Reading mutations in a minibinder against a NUDIX hydrolase

The target is a NUDIX hydrolase from Burkholderiales, or possibly one domain of it.

Target sequence: MPDATRLSCGVILLNERDQLLLAHATGSRWWDLPKGLAEPGESPFDAARRELREETGITLDEHGWADLGRHRYRPRKDLHLFTRRVHTRDVCLQDCVCTTSFRHPRSGRMLPEVDAFCWYDPADVPHRCAKAMTALLQDNGLLARALAASGASVAP

The binder is a 66-residue minibinder.

Starting design: RDPYAAEIEDQFDAEFISVERLGDSNLYLYKAKPLDVTNPSEIGKYLYVVIDVELDDIKGIFLEDE

Backbone model:
Amino acid sequence: MPDATRLSCGVILLNERDQLLLAHATGSRWWDLPKGLAEPGESPFDAARRELREETGITLDEHGWADLGRHRYRPRKDLHLFTRRVHTRDVCLQDCVCTTSFRHPRSGRMLPEVDAFCWYDPADVPHRCAKAMTALLQDNGLLARALAASGASVAP
Amino acid sequence: RDPYAAEIEDQFDAEFISVERLGDSNLYLYKAKPLDVTNPSEIGKYLYVVIDVELDDIKGIFLEDE
């Protein structure tokens, strides 16, 4: 086996209504967490925040995050997740934009990797996300852990 | 067996059909047929996944008619 497990880093961003931010993969039916490969020398936390910024345009500082740890996400791929709560008045989805792109193999056009953004209820995850992400968030309980870690949720 | 083909079949509940290298690049285009016949967005469509095999990273994913 040549190389070891690859690491992606990503974000469960929660709002005041206990919804999570998902981003729509251009051209597909699937929604996903903002995430991507860590760069050499980059901490998982810095990678997660960079991927959030690159895929959604959302820039958040280092305060208010909880580390959910590193988990096996797919064969030879791990995902390290961080979670933070925001208020929807401070994060306007209409201003979100993805700055990463891929080339469509047929037309040659450059398309954004993500073309839509939405707050979804936890119950929506198995209907919107692919199998591996659903297993991680629901079956392995990471979304419940994210909600609990930000337990100072909406109250006052 | 191609590990990306197996991964695509598992992740997206689809049956691998073919793979094609895109030019002289590290990008490969995987084609698969979704198996969930009850999903309206997938009926009559093929799943395409663009993978960078050097980065071990999915660069694009989309559903299209042939």
């Amino acid at each position: 086996m040549p190389d070891a497990t690859r690491l992606s880093c990503g974000v469960i961003l929660l709002n005041e209504r206990d919804q999570l931010l998902l981003a729509h993969a251009t051209g597909s039916r699937w929604w996903d967490l903002p995430k991507g490969l860590a760069e050499p020398g980059e901490s998982p936390f810095d990678a997660a925040r960079r991927e959030l910024r690159e895929e959604t345009g959302i820039t958040l500082d280092e305060h208010g995050w909880a580390d959910l740890g590193r988990h096996r996400y797919r064969p030879r791929k791990d995902l390290h997740l961080f979670t933070r709560r925001v208020h929807t008045r401070d994060v306007c989805l209409q201003d979100c934009v993805c700055t990463t792109s891929f080339r469509h193999p047929r037309s040659g056009r450059m398309l954004p990797e993500v073309d839509a953004f939405c707050w979804y209820d936890p119950a929506d995850v198995p209907h919107r996300c692919a199998k591996a992400m659903t297993a991680l968030l629901q079956d392995n309980g990471l979304l419940a852990r994210a909600l609990a870690a930000s337990g100072a949720s909406v109250a006052p | 067996r191609d590990p990306y083909a197996a991964e695509i079949e598992d992740q997206f509940d689809a049956e691998f059909i073919s793979v094609e290298r895109l030019g002289d690049s590290n990008l490969y285009l995987y084609k698969a047929k979704p198996l969930d016949v009850t999903n309206p967005s997938e009926i009559g469509k093929y799943l395409y996944v663009v993978i960078d095999v050097e980065l071990d990273d999915i660069k694009g994913i989309f559903l299209e008619d042939e």

The target's site combines aromatic and nonpolar residues (W30, L37, F102, H104, P105, A130, A132), basic ones (R6, R29, R74, K77, R106, K131) and a loop around G27. All structures and outcomes here are computed by a model, with none measured in an assay. Each variant mutates the running best, initially the starting design, and is compared with it.

Can I order F12Y without worrying about losing binding?

Prediction: No, binding likely drops. F12, on the binder's first helix, rests against target W30 and A130. With tyrosine, the model cannot place the binder reliably. The added hydroxyl may be unwelcome in a snug, nonpolar spot.

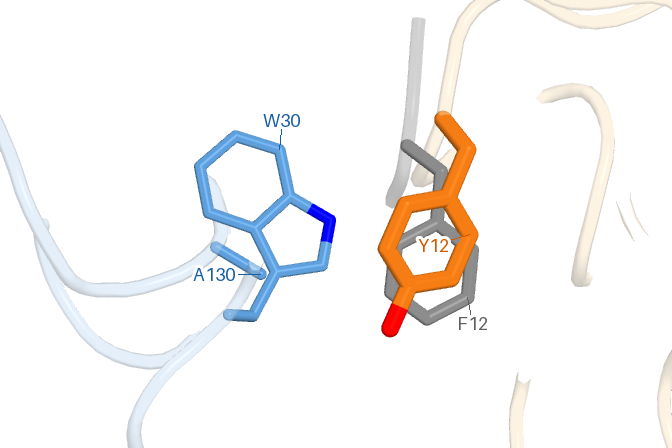
F12Y beside target W30 and A130, with the old side chain gray, the new one orange and target residues blue. These views use one predicted model apiece and draw its polar contacts as dashes; the text goes by what most predictions agree on, which may be fewer bonds.

After E7K/E66D, how well does this binder bind?

Prediction: Probably far less well, and its placement becomes uncertain. E7, on the first helix, forms a salt bridge with target R74, while terminal E66 only grazes target R106. Putting a positive lysine opposite an arginine is the likelier cause, though the pair does not isolate it.

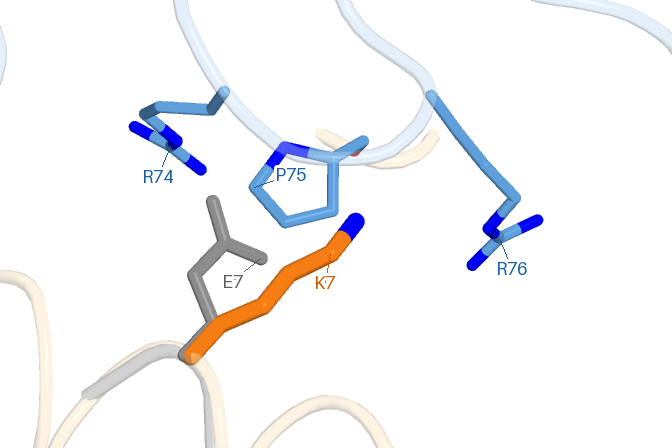
E7K, laid onto the earlier design's pose, near target R74, P75 and R76.

What does F62Y do to affinity for the target?

Prediction: It raises it. F62, on the binder's fourth strand, lies against target G27, H104 and P105. Tyrosine keeps these contacts and also reaches target F102, so there appears to be room for a hydroxyl here. F62Y joins the running best.

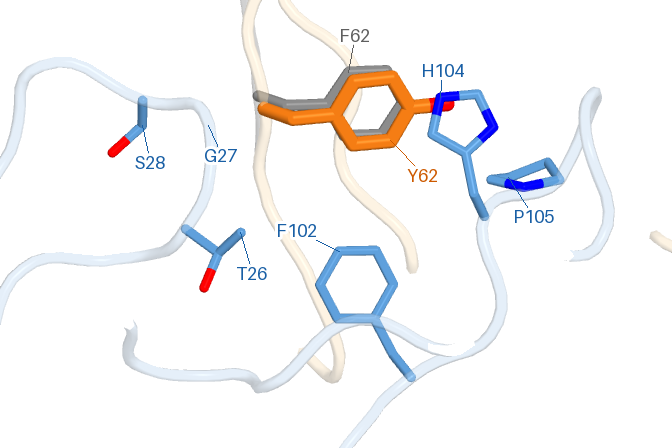
F62Y among target G27, F102, H104 and P105.

Can I order Q11N/E64A and expect binding to hold?

Prediction: No, binding likely drops sharply, with no dependable binding arrangement. Q11, on the first helix, lightly brushes target R74 and A130 through A132, and E64, on the fourth strand, hydrogen-bonds to target H104. Asparagine shortens the first side chain and alanine removes the second's carboxylate. Either could be responsible.

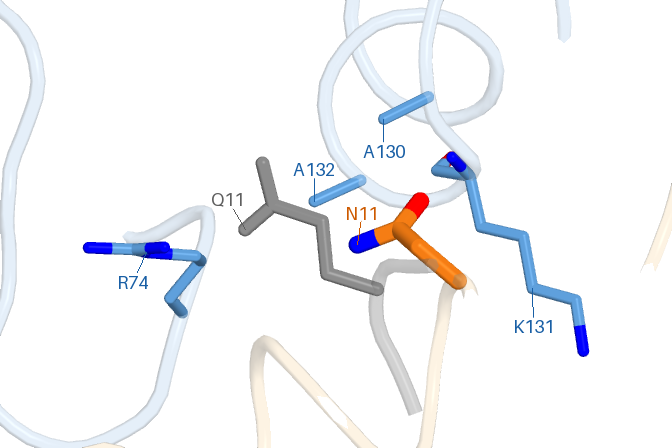
Q11N, laid onto the earlier design's pose, near target R74, A130, K131 and A132.

How well does the binder bind after E64I?

Prediction: Probably much less well, and the model cannot settle on a placement. Isoleucine has neither glutamate's charge nor a way to keep its hydrogen bond to target H104, which suggests that a nonpolar side chain is a poor match here.

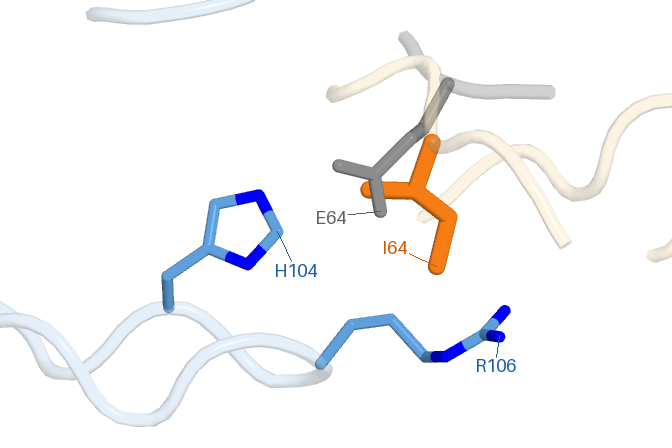
E64I beside target H104 and R106.

What does F12W do to affinity?

Prediction: It lowers it greatly, leaving the complex poorly defined. Tryptophan is bulkier than the phenylalanine that sits against target W30 and A130. Both larger aromatics lose ground, so space is probably tight.

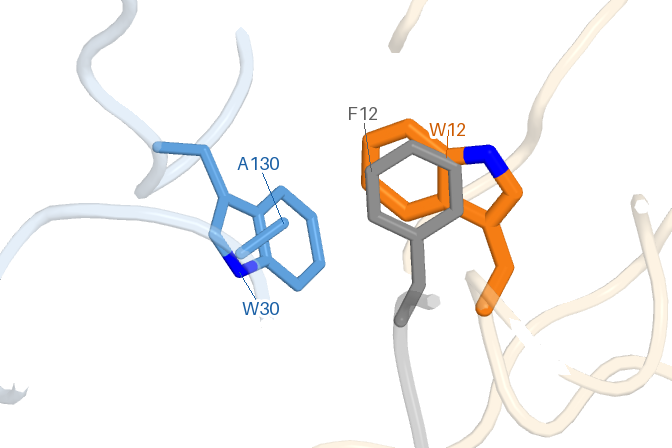
F12W, laid onto the earlier design's pose, beside target W30 and A130.

Can I order G60Q without risking binding?

Prediction: Yes, binding should improve. G60, on the fourth strand, hardly reaches target F102, whereas glutamine lies against the ring, plausibly filling a gap. Binder I58 also gains contact with target R74, although Y62 gives up target F102 and I61 gives up target S28. G60Q is carried forward.

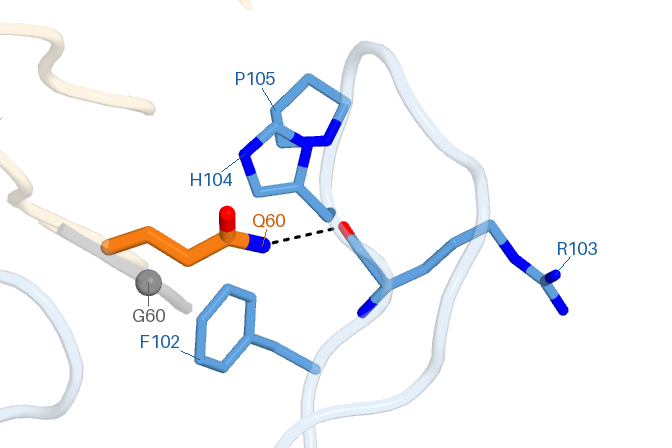
G60Q near target F102, H104 and P105.

After I61P, how well does this binder bind?

Prediction: Probably far less well. Proline still meets target W30, as isoleucine does, but contacts shift elsewhere: the binder gains some at target R74 and R106, while L22 leaves target P105, and L55 and D57 leave target L37. Proline lacks a backbone NH and may distort the fourth strand.

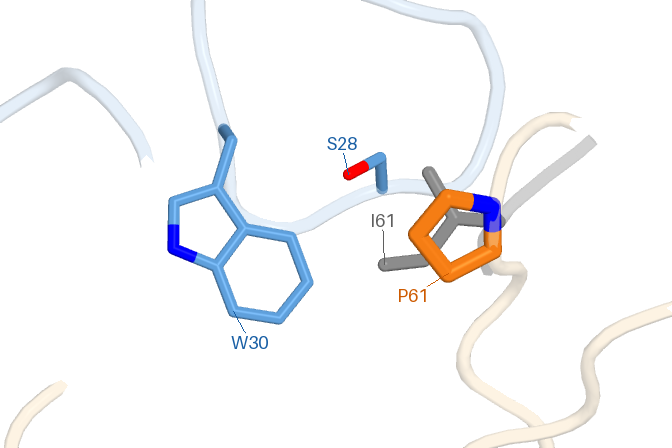
I61P beside target S28 and W30.

What does L47K do to affinity for the target?

Prediction: It lowers it sharply, and no reliable placement emerges. L47, on the third strand, joins binder F12 and I61 around target W30. Lysine presumably brings a charge into a nonpolar cluster where it is costly to bury.

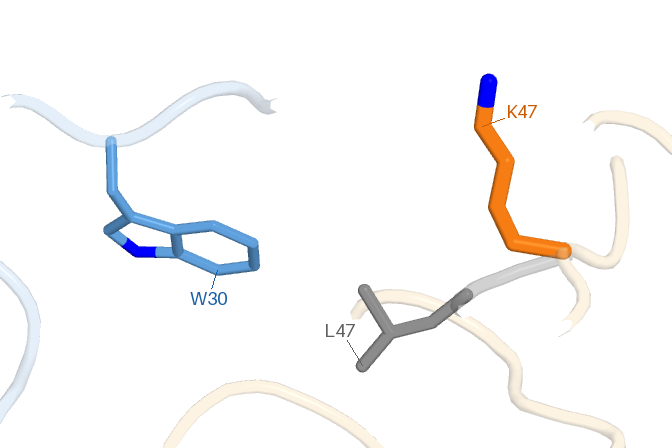
L47K, laid onto the earlier design's pose, beside target W30.

Can I order P34Q without worrying about losing binding?

Prediction: No, binding likely drops. On the second strand, proline and glutamine alike only skim target R29, and binder I61 even regains target S28. The contacts do not explain the loss.

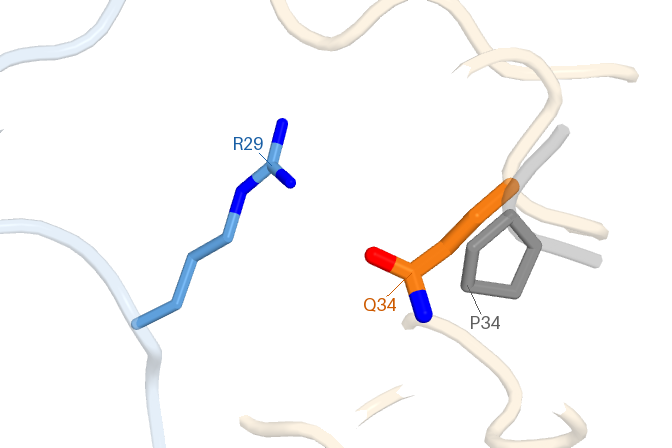
P34Q near target R29.

How well does the binder bind after Q11E?

Prediction: Probably better than before. Q11 now rests on target A130 and A132. Glutamate keeps both, adds a salt bridge with target R74 and contact with K131, and hydrogen-bonds to the backbone of K131 and A132, though binder I58 loses R74. A negative charge seems to suit these basic neighbors and the backbone NH groups. Q11E enters the running best.

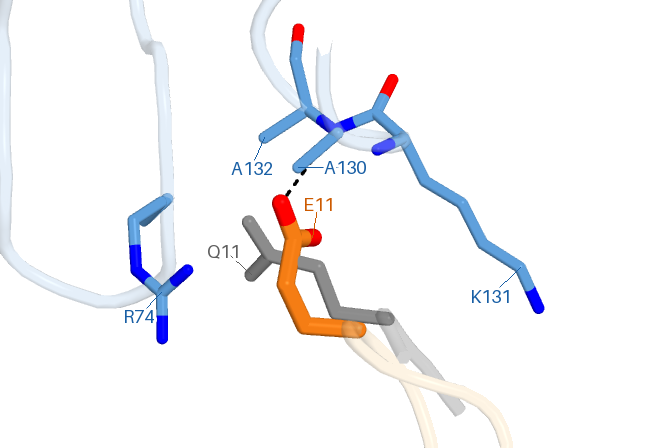
Q11E among target R74, A130, K131 and A132.

What does L22A/Q60N do to affinity?

Prediction: It lowers it greatly. L22, in a binder loop, leans on target P105, and alanine makes no lasting target contact. Asparagine at 60 still meets target F102, as glutamine does. The lost proline contact is the visible suspect, but the shorter amide may contribute.

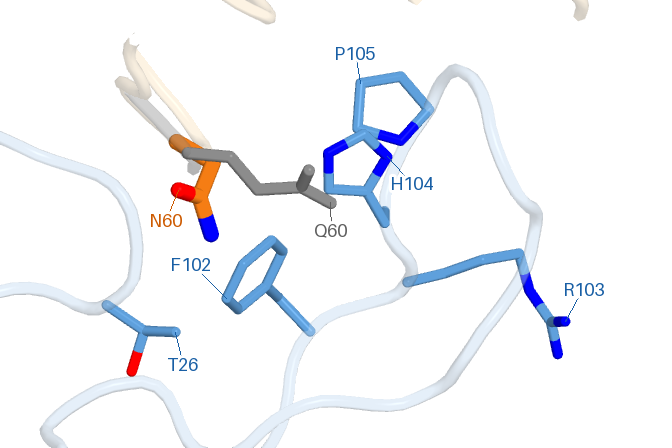
Q60N near target F102, H104 and P105.

Can I order L22I and expect binding to hold?

Prediction: Yes, binding should hold steady. Isoleucine takes over leucine's contact with target P105, suggesting that nonpolar bulk matters more than exact shape. Binder E42 no longer lies against target R29, at little apparent cost. The running best keeps L22.

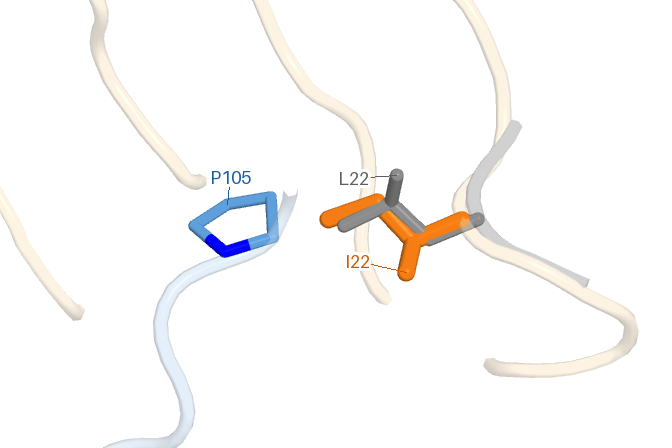
L22I beside target P105.

After I61V/E66D, how well does this binder bind?

Prediction: Probably better than before. Valine, smaller but equally suited to a strand, stays against target W30, and residue 66 still only grazes target R106. Binder I58 and L63 gain contact with target R74 and R29, respectively. Meanwhile E11 loses its R74 salt bridge and K131 hydrogen bond, and binder D13 its K131 salt bridge, so these links seem dispensable. Neither mutation can be credited alone, and both are carried forward. Finding E66D tolerated here also strengthens the earlier suspicion of E7K.

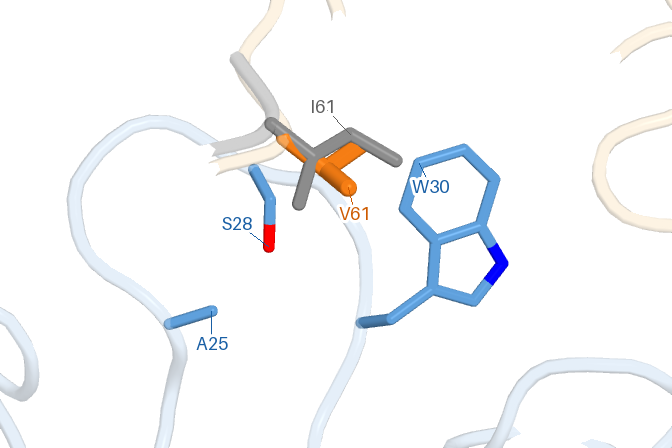
I61V near target A25, S28 and W30.

What does A32F do to affinity for the target?

Prediction: It leaves it about unchanged. Neither side chain at this second-strand position engages the target steadily, so the ring probably has nothing to offer the interface. Binder E11 and D13 recover their links to target K131, while L63 slips off target R29. The running best keeps A32.

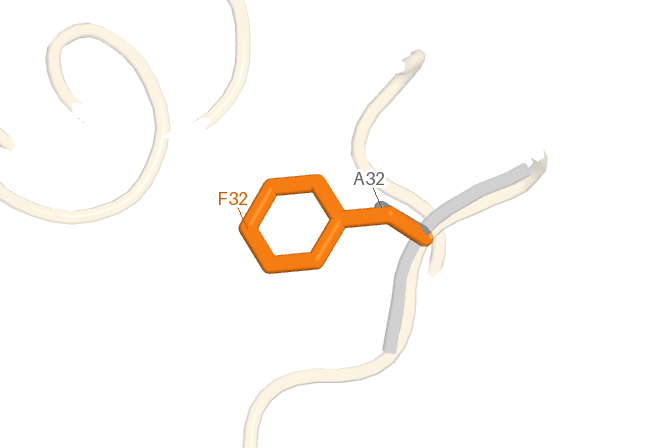
A32F, with no target residue close enough to be drawn.

Can I order Q60G without risking binding?

Prediction: No, binding likely drops sharply. Glycine gives up nearly all of glutamine's contact with target F102. Binder Y62 returns to that ring, V50 meets target P105 and D56 gains a backbone hydrogen bond with target K77, but these do not compensate. The reversal supports the value of a side chain at 60, perhaps also because glycine makes a strand more flexible.

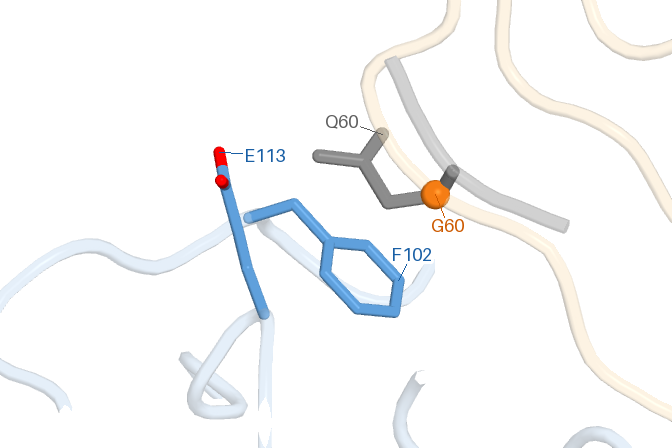
Q60G near target F102 and E113.

How well does the binder bind after E54K?

Prediction: Probably about as well as before. This loop residue hydrogen-bonds to target R6 through its backbone, which lysine does equally well, and that likely explains why reversing the charge matters so little. Binder L63 loses contact with target R29. The running best keeps E54.

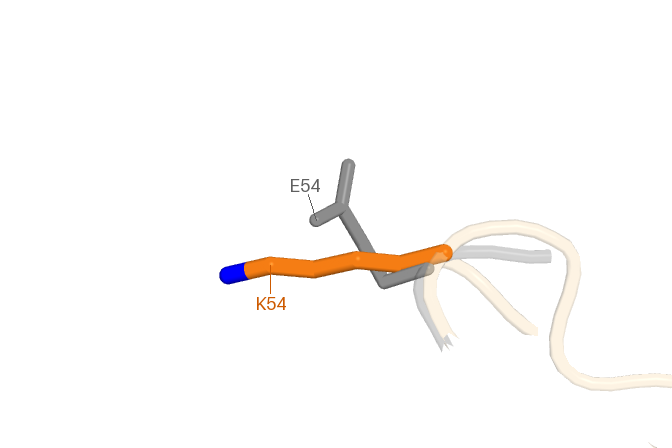
E54K, with no target residue close enough to be drawn.

What does N39D do to affinity?

Prediction: It leaves it essentially unchanged. This loop position has no lasting target contact with either residue, while E11 replaces binder I58 against target R74 and forms a salt bridge there. Extra negative charge away from the interface seems to add little. The running best keeps N39.

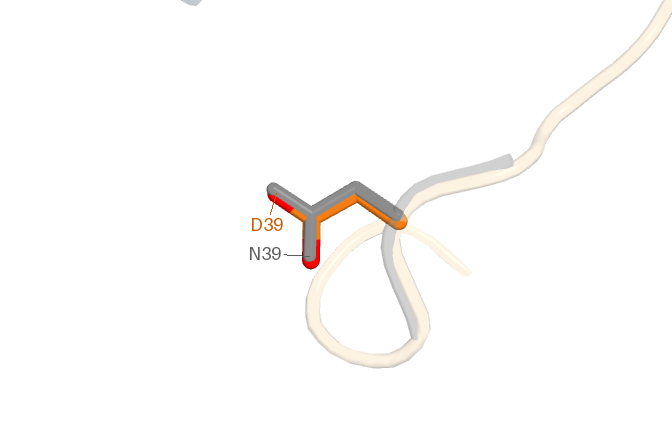
N39D, with no target residue close enough to be drawn.

Can I order E64Q without worrying about losing binding?

Prediction: No, binding likely drops steeply. E64 now both hydrogen-bonds to target H104 and forms a salt bridge with target R106. Glutamine keeps the hydrogen bond but loses the salt bridge, and binder L63 leaves target R29. Since the shape barely changes, the charge appears to be what matters, consistent with the losses in the isoleucine and alanine variants.

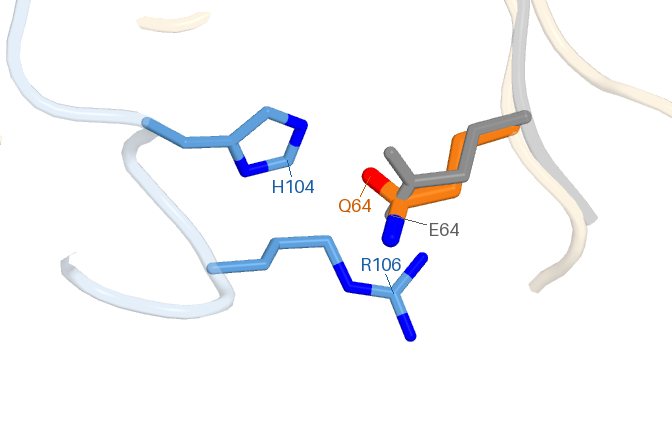
E64Q beside target H104 and R106.

The best design overall carries Q11E/G60Q/I61V/F62Y/E66D. It is predicted to bind far better than the starting design, with a confidently modelled interface.

Final design: RDPYAAEIEDEFDAEFISVERLGDSNLYLYKAKPLDVTNPSEIGKYLYVVIDVELDDIKQVYLEDD

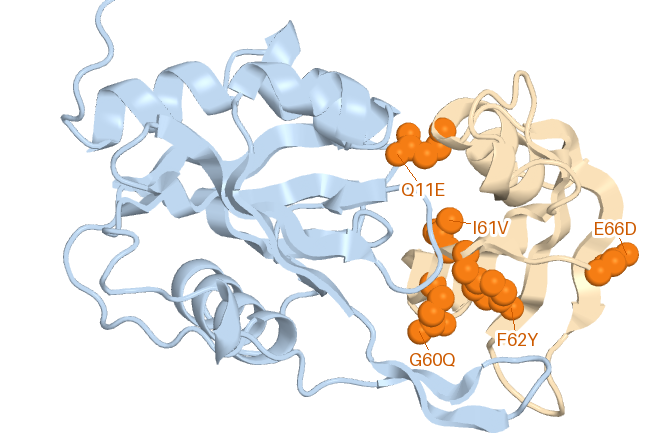
The final complex, with the target pale blue, the binder pale orange and side chains that differ from the start as orange spheres.

For this target, the predictions favor a nonpolar cluster around its W30: phenylalanine at binder position 12, leucine at 47 and valine at 61, the last tested only alongside E66D. Around target F102, H104 and P105, they favor glutamine at 60, tyrosine at 62, and leucine or isoleucine at 22. They also favor glutamates in specific places: 7 facing target R74, 11 beside target A130 through A132, and 64 facing target H104 and R106.

The changes they disfavor are larger aromatics at 12, lysine at 47, glycine at 60, proline at 61, loss of the charge at 64 and, for unclear reasons, glutamine at 34. Lysine at 7 and alanine at 22 are suspect, though each is tested only in a pair. Positions 32, 39 and 54, whose side chains make no steady target contact, accept the mutations tried with little predicted change in binding.